Student: The target is HypA, a nickel metallochaperone for hydrogenase maturation, from an unclassified Corynebacterium: MTEIEYASLIYQAIRPWTSGYTVKTVYVCVGAFRRVDPFKLENAWVYTTFRTRMRGSQLKVQWTDATIECERGHFRVVDINDLEDLDCRFCDSPTIVLSGNELVVSFIDLDGRHICGPIRIED

The starting design is a 65-residue minibinder: MSELEKIKEFAKKVFSDGGLQLEKEDENGKQKYVKTRDLTDEELEKAVKKNWDFYKELFESYLKN

Structure prediction before any mutation:
């Protein structure tokens, strides 16, 4: 999924919550497994909102590291550029993802008001 | 007008007062955010070329809409 596509999904997800208000800033939590460039996503937001009533609003990306944990409680931060082996490096057991797949609006600043998330983004 | 010049004009229109500037660095090498209207033509061209596929994708989407 491209940054343009992510920006469109974020816009559609928040649109029902923002009717009748001026949107100033949208805060989105994005996990590292999404492989999104935060700078490109923030620029894609400017483009996505340019022809809408949200023109001039900003998207601020809040990153979440990719983390995995094995059944014995060993955990590590995953290097997103090195996904060859996601087994536990201490005991070689399989792991589960604890974090890194987040795609959620956490907060919207409506110029003197706010909306607290989470607002889930359907992908 | 070349494709590069068309994309630069698109960027000026859409990102004039908003948008994060690609790859302008401060004295410490950290990415510095600058509005597109504050960029010289040379700086804008460098930013577009550095992130060519991204700006081309945006521009092509803009033409469809």
């Amino acid at each position: 999924m491209t940054e343009i596509e992510y920006a469109s999904l974020i816009y559609q997800a928040i649109r029902p919550w923002t009717s009748g208000y001026t949107v100033k800033t949208v805060y989105v939590c994005v996990g590292a497994f999404r492989r999104v460039d935060p700078f490109k996503l923030e620029n894609a937001w400017v483009y996505t909102t340019f022809r809408t009533r949200m023109r001039g609003s900003q998207l601020k990306v809040q990153w979440t590291d990719a983390t995995i944990e094995c059944e014995r409680g060993h955990f590590r931060v995953v290097d997103i550029n090195d996904l060859e082996d996601l087994d536990c490096r201490f005991c070689d057991s399989p792991t589960i993802v604890l974090s890194g797949n987040e795609l959620v609006v956490s907060f919207i600043d409506l110029d003197g008001r706010h909306i607290c998330g989470p607002i889930r983004i359907e992908d | 007008m070349s494709e590069l010049e068309k994309i630069k004009e698109f960027a000026k229109k859409v990102f004039s007062d908003g948008g994060l500037q690609l790859e302008k660095e401060d004295e410490n090498g950290k990415q510095k955010y600058v509005k597109t209207r504050d960029l010289t033509d040379e700086e804008l061209e460098k930013a577009v070329k550095k992130n060519w596929d991204f700006y081309k994708e945006l521009f092509e989407s803009y033409l469809k809409n």

How does it sit?

Tutor: Mostly against the target helix that includes F39, N43, V46, Y47 and F50. Binder F10, V14 and F15 in helix 1, and L58, S61 and Y62 in helix 3, gather around target Y47. Binder F54 lies on target K40 and N43, loop residues L22 and Y33 meet target F39, and E57 and L58 reach target I4. All structures and binding changes here are computed, not measured.

Student: In the first trial, do F15N and S61A leave the target bound more firmly?

Tutor: No, far less firmly in the prediction, with no reliable pose. F15 covers target N43, V46 and Y47, while S61 hydrogen-bonds to Y47. The pair removes both an aromatic surface and a hydroxyl, so either loss could be responsible.

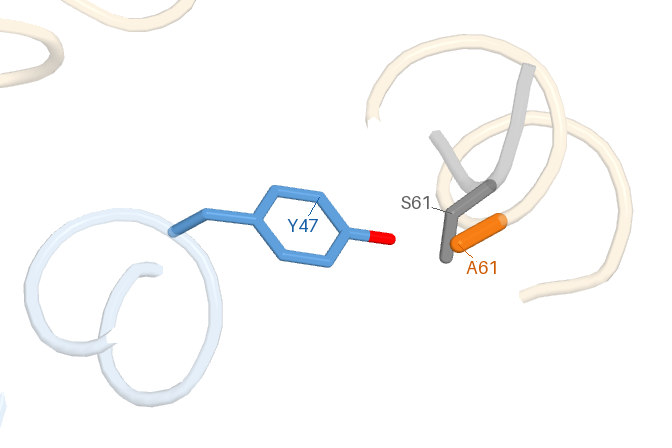
S61A beside target Y47, with the old side chain in gray, the new in orange and target residues in blue. Dashes in these pictures mark polar contacts in a single prediction; only those that persist from model to model count as bonds in the text.

Student: Does the Y33R variant bind less or more avidly?

Tutor: About equally, by prediction. Arginine keeps this loop position's contact with target F39 and adds a salt bridge to target E42. An exposed salt bridge often gains little over contact with water, which may explain the tie. The starting design stays.

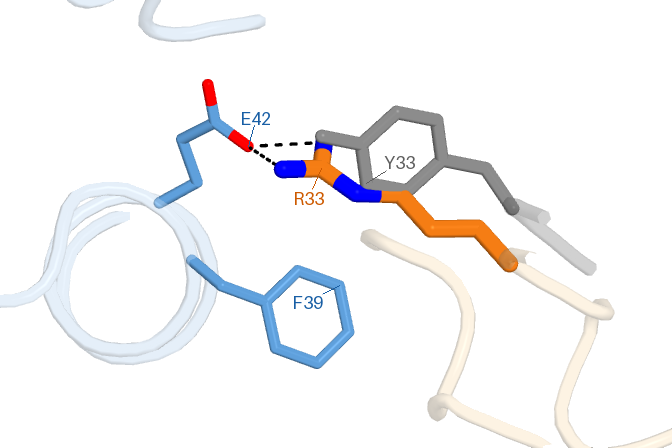
Y33R with target F39 and E42.

Student: Are G19D and N65G together a neutral change for binding?

Tutor: No, they are predicted to be detrimental. In the loop, D19 gains a hydrogen bond to target Q58, but the binder's last residue loses its backbone hydrogen bond to target R51. That loss, or giving up a flexible glycine at 19, may outweigh the gain.

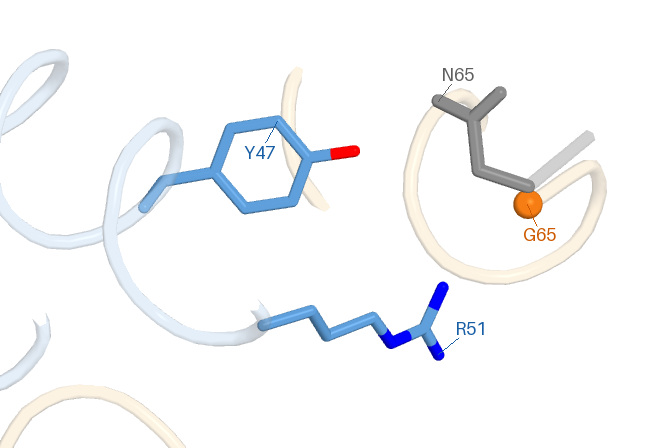
N65G with target Y47 and R51.

Student: Does Q21M make this a weaker binder?

Tutor: No, a stronger one in the model. Q21, in the loop, only grazes target F39, whereas methionine settles against F39, K40 and N43. Its flexible, nonpolar side chain probably suits the ring and the lysine's hydrocarbon stem. Binder G19 also gains a backbone hydrogen bond to target N43, and Y33 bonds to target E42. This becomes the running best.

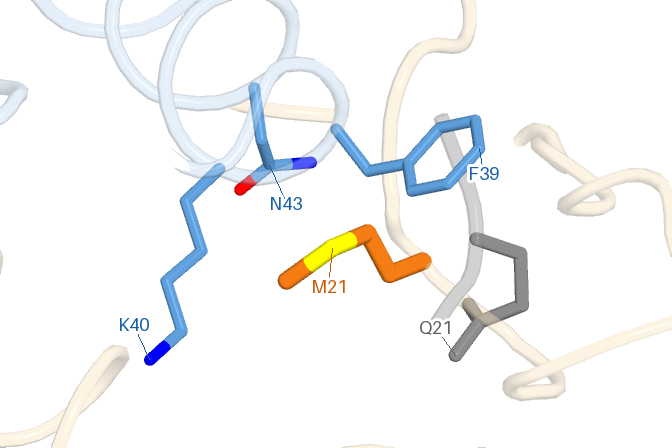
Q21M with target F39, K40 and N43.

Student: Do V14P and M21Q compromise recognition of the target?

Tutor: Yes, predicted recognition is severely compromised, and the pose is uncertain. V14 rests on target V46, Y47 and F50, and proline, lacking a backbone NH, could distort helix 1. The reversion also gives up methionine's packing, so proline cannot take all the blame.

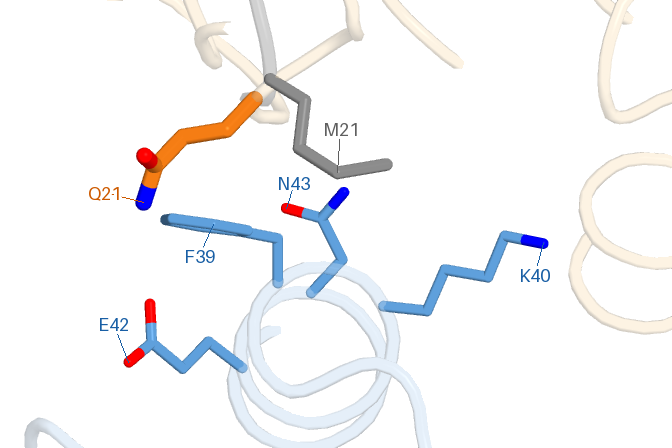
M21Q with target F39, K40, E42 and N43.

Student: Does E23Q leave the target held more firmly than the running best does?

Tutor: No, far less firmly, according to the model. E23 has no stable contact with the target, and glutamine gains one with F39. However, binder M21 and Q31 lose F39, and G19 loses its bond to target N43. Removing the charge may rearrange the loop.

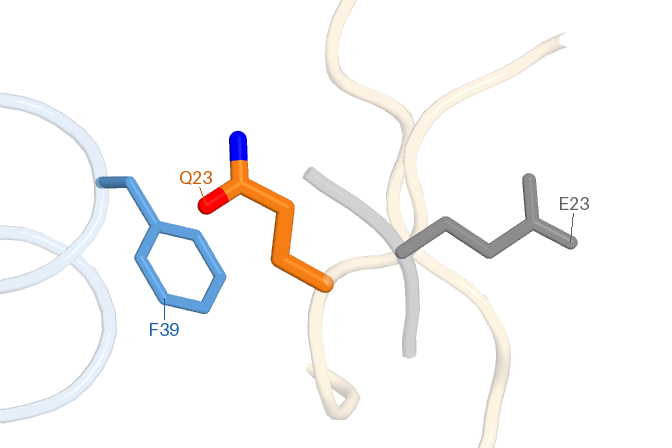
E23Q with target F39.

Student: With M21Q and Q31I, is binding less or more avid?

Tutor: Less avid, as predicted. Glutamine at 21 only brushes target F39 and N43, and isoleucine fails to keep Q31's contact with F39. The hydrogen bonds from binder G19 and Y33 go too. This fits the value of M21, though both loop substitutions may contribute.

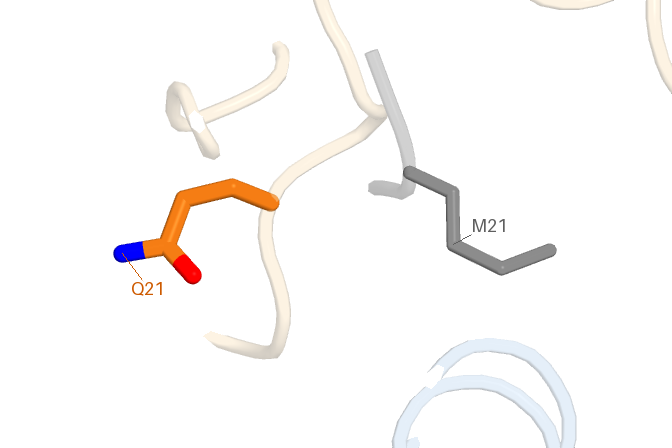
M21Q, with the earlier binder overlaid on the new pose and no target residue near enough to draw.

Student: Is Y62F neutral for binding?

Tutor: No, it is predicted to be very detrimental. Phenylalanine keeps the packing on target Y47 and R51 and the backbone hydrogen bond to Y47, but loses the tyrosine's hydrogen bond to R51. Since only a hydroxyl is removed, that bond probably helps secure the end of helix 3.

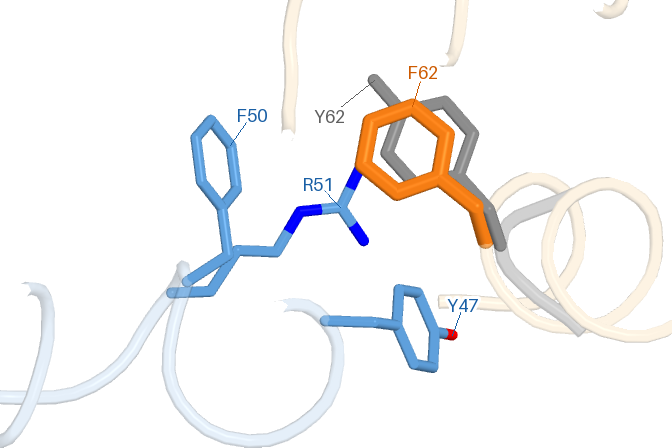
Y62F with target Y47, F50 and R51.

Student: Do G19D and F54Q weaken the binder?

Tutor: Yes, predicted binding is far weaker, with no dependable pose. G19 bonds through its backbone to target N43, and F54 spreads over target K40, N43 and A44. Glutamine would replace that broad nonpolar face poorly, but G19D has also appeared in an earlier setback, so the cause is unresolved.

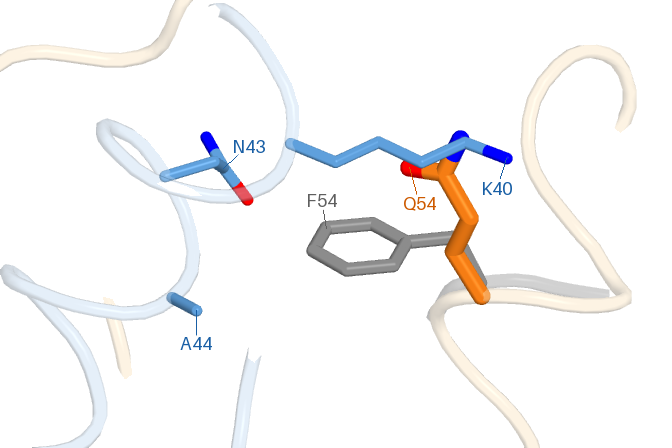
F54Q, overlaid on the earlier design's pose, with target K40, N43 and A44.

Student: Is recognition compromised by V14E with Q31I?

Tutor: Yes, badly in the prediction, and the binder cannot be placed with confidence. Glutamate would bring a charge against target V46, Y47 and F50, where shedding its water should be costly. Q31I also alters a contact with target F39 and may share the blame.

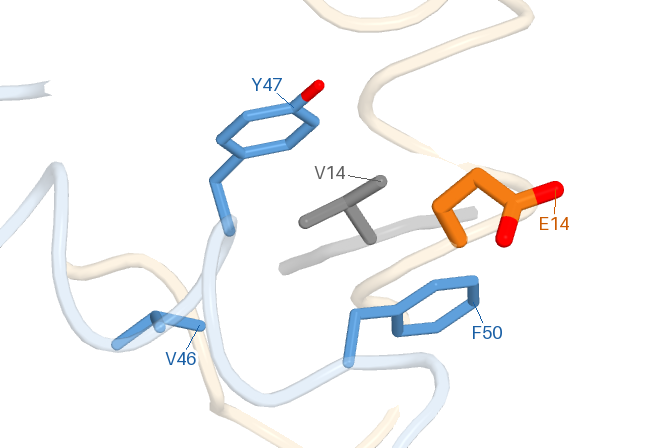
V14E, overlaid on the earlier design's pose, with target V46, Y47 and F50.

Student: Does F10L give a firmer hold on the target?

Tutor: No, the computed hold is far less firm, and no clear pose emerges. F10 lies against target Y47. Leucine is also hydrophobic, but smaller and not flat, so the ring's shape seems to matter, either for meeting Y47 or for supporting the binder's helices.

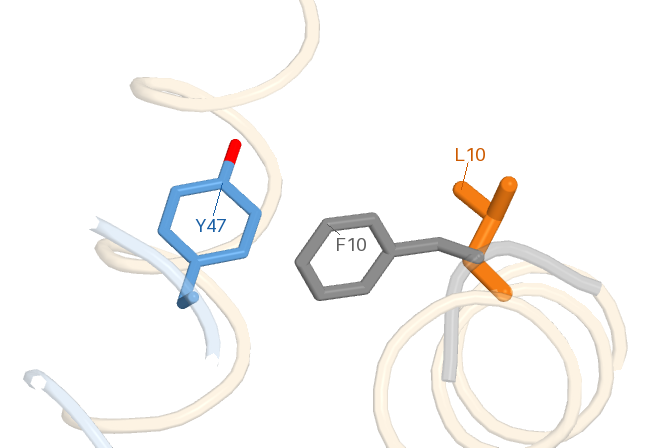
F10L with target Y47.

Student: Does the L58F variant bind less or more avidly than the running best?

Tutor: Much less avidly, the model predicts, without a trustworthy pose. L58 fits among target I4, A44 and Y47. A larger, rigid ring probably crowds that space, so hydrophobic character alone is not enough here either.

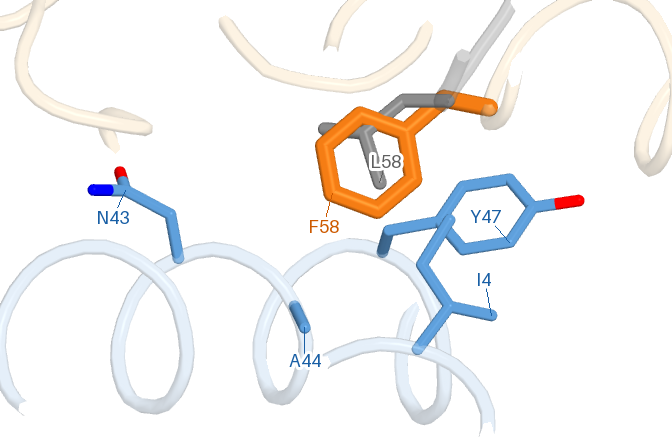
L58F with target I4, N43, A44 and Y47.

Student: Is S61Y a neutral substitution?

Tutor: No, its predicted effect is strongly detrimental, and the pose is in doubt. S61 sits close to target Y47, hydrogen-bonding through both backbone and side chain. Tyrosine keeps a hydroxyl but carries it much farther out, on a ring that likely has no room.

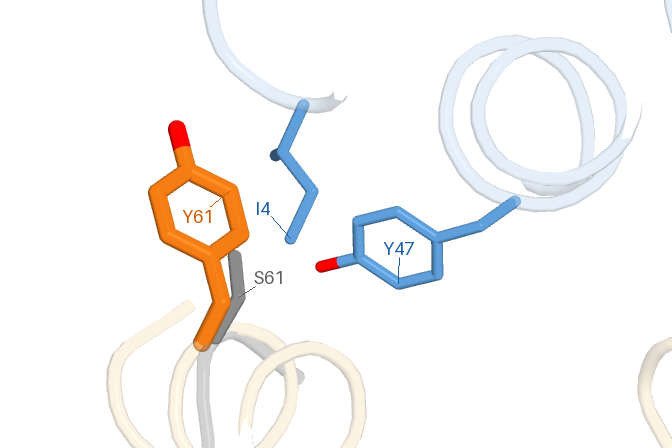
S61Y with target I4 and Y47.

Student: Do D17E and L20M make it a weaker binder?

Tutor: No, a stronger one by prediction. D17 hardly reaches target R55, while the longer glutamate lies against it and forms a salt bridge. Position 20 only skims target N43, before and after. Nearby, G18 gains a backbone hydrogen bond to target Q58, and M21 replaces G19 in bonding to target N43. The contacts point toward E17, but neither substitution is tested alone. Both join the running best.

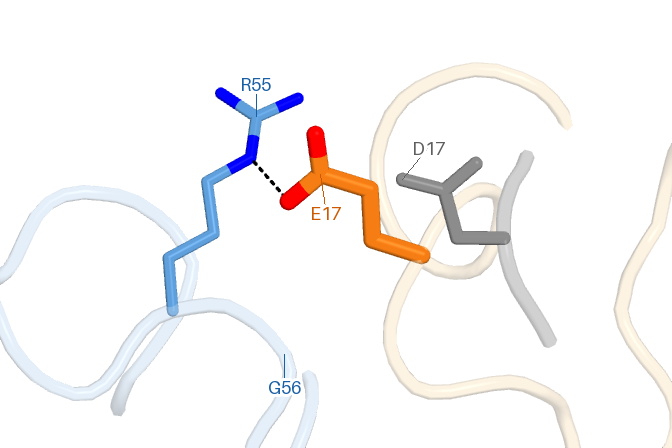
D17E with target R55 and G56.

Student: Do G18E and F54Y compromise recognition?

Tutor: Yes, modelled recognition suffers greatly, and no convincing pose remains. Glutamate could restrict the backbone shape that lets G18 bond to target Q58. Tyrosine adds a hydroxyl where F54 meets target K40 and N43, possibly without space or a partner. Either could account for it.

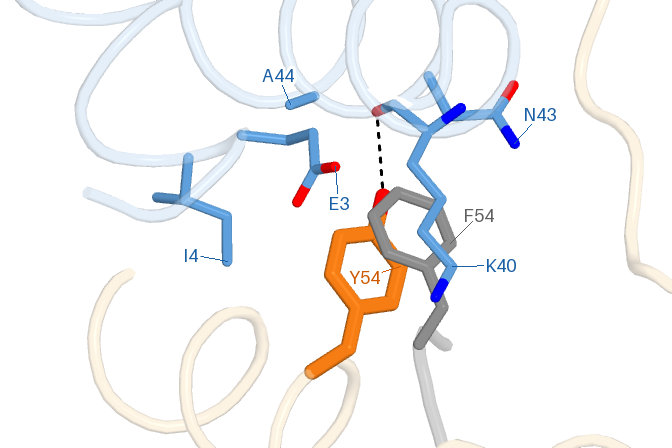
F54Y with target E3, I4, K40, N43 and A44.

Student: Is the target bound more firmly with E57M and S61D?

Tutor: Yes, more firmly in the prediction. Methionine keeps position 57 on target I4, plausibly a better match than a charged glutamate. D61 loses the backbone bond to target Y47, but still hydrogen-bonds to and rests on that residue, and now touches I4. Unlike tyrosine, aspartate is compact. The credit cannot be divided, and both are carried into the running best.

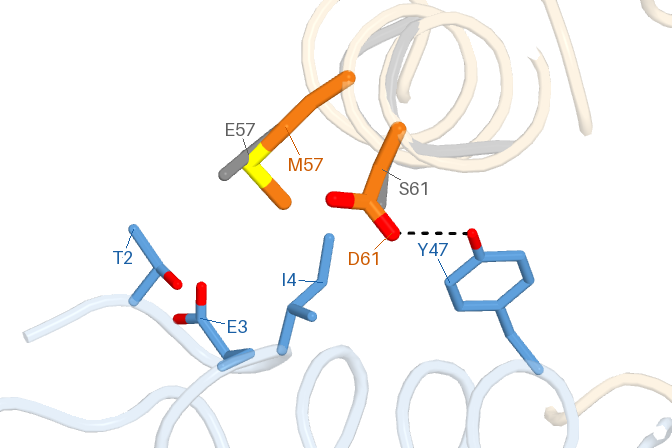
S61D and E57M with target T2, E3, I4 and Y47.

Student: Does the E23R variant bind less or more avidly?

Tutor: Less avidly, by prediction. E23 now touches target F39, and arginine makes no lasting contact. Binder E17 also loses its salt bridge to target R55, and G18 its bond to target Q58. As with E23Q, losing the acid disturbs other loop contacts, suggesting that it helps organize the loop.

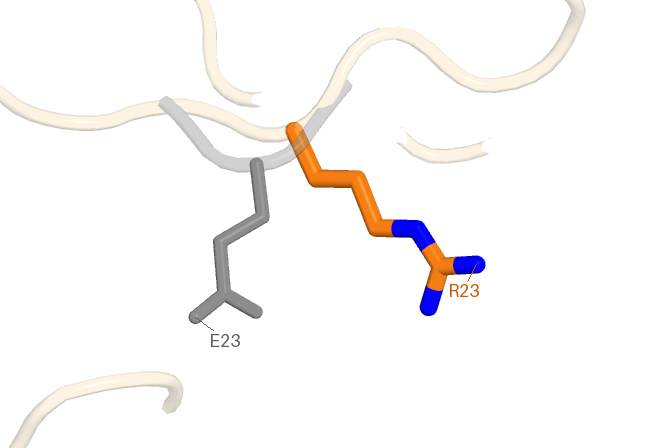
E23R, with the earlier binder overlaid on the new pose and no target residue near enough to draw.

Student: Which design is best overall?

Tutor: The one carrying D17E, L20M, Q21M, E57M and S61D. It is predicted to bind far better than the start, with a confidently modelled interface: MSELEKIKEFAKKVFSEGGMMLEKEDENGKQKYVKTRDLTDEELEKAVKKNWDFYKMLFEDYLKN

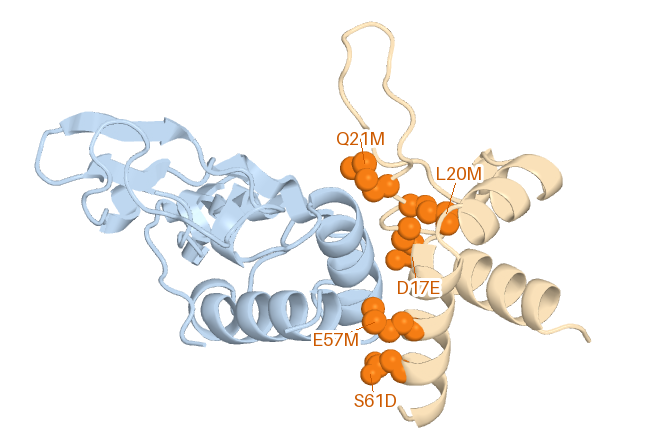
The final complex, with the target in pale blue, the binder in pale orange and side chains that differ from the start as orange spheres.

Student: What does this target want from a binder?

Tutor: The predictions favor a close-fitting surround for target Y47: an aromatic ring at binder position 10, leucine at 58, a compact hydrogen-bonding residue at 61, and tyrosine at 62, whose hydroxyl reaches target R51. They also favor keeping nonpolar V14, F15 and F54 along that target helix, though these are only changed in pairs.

In the loop, they favor methionine at 21 against target F39 and glutamate at 23, while 33 accepts tyrosine or arginine. With support only from paired substitutions, they favor glutamate at 17 for target R55 and methionine at 57 for target I4.

They argue against shrinking F10, putting rings at 58 or 61, removing the hydroxyl at 62 or losing the charge at 23, and more tentatively against proline or a charge at 14 and replacing the glycines at 18 and 19.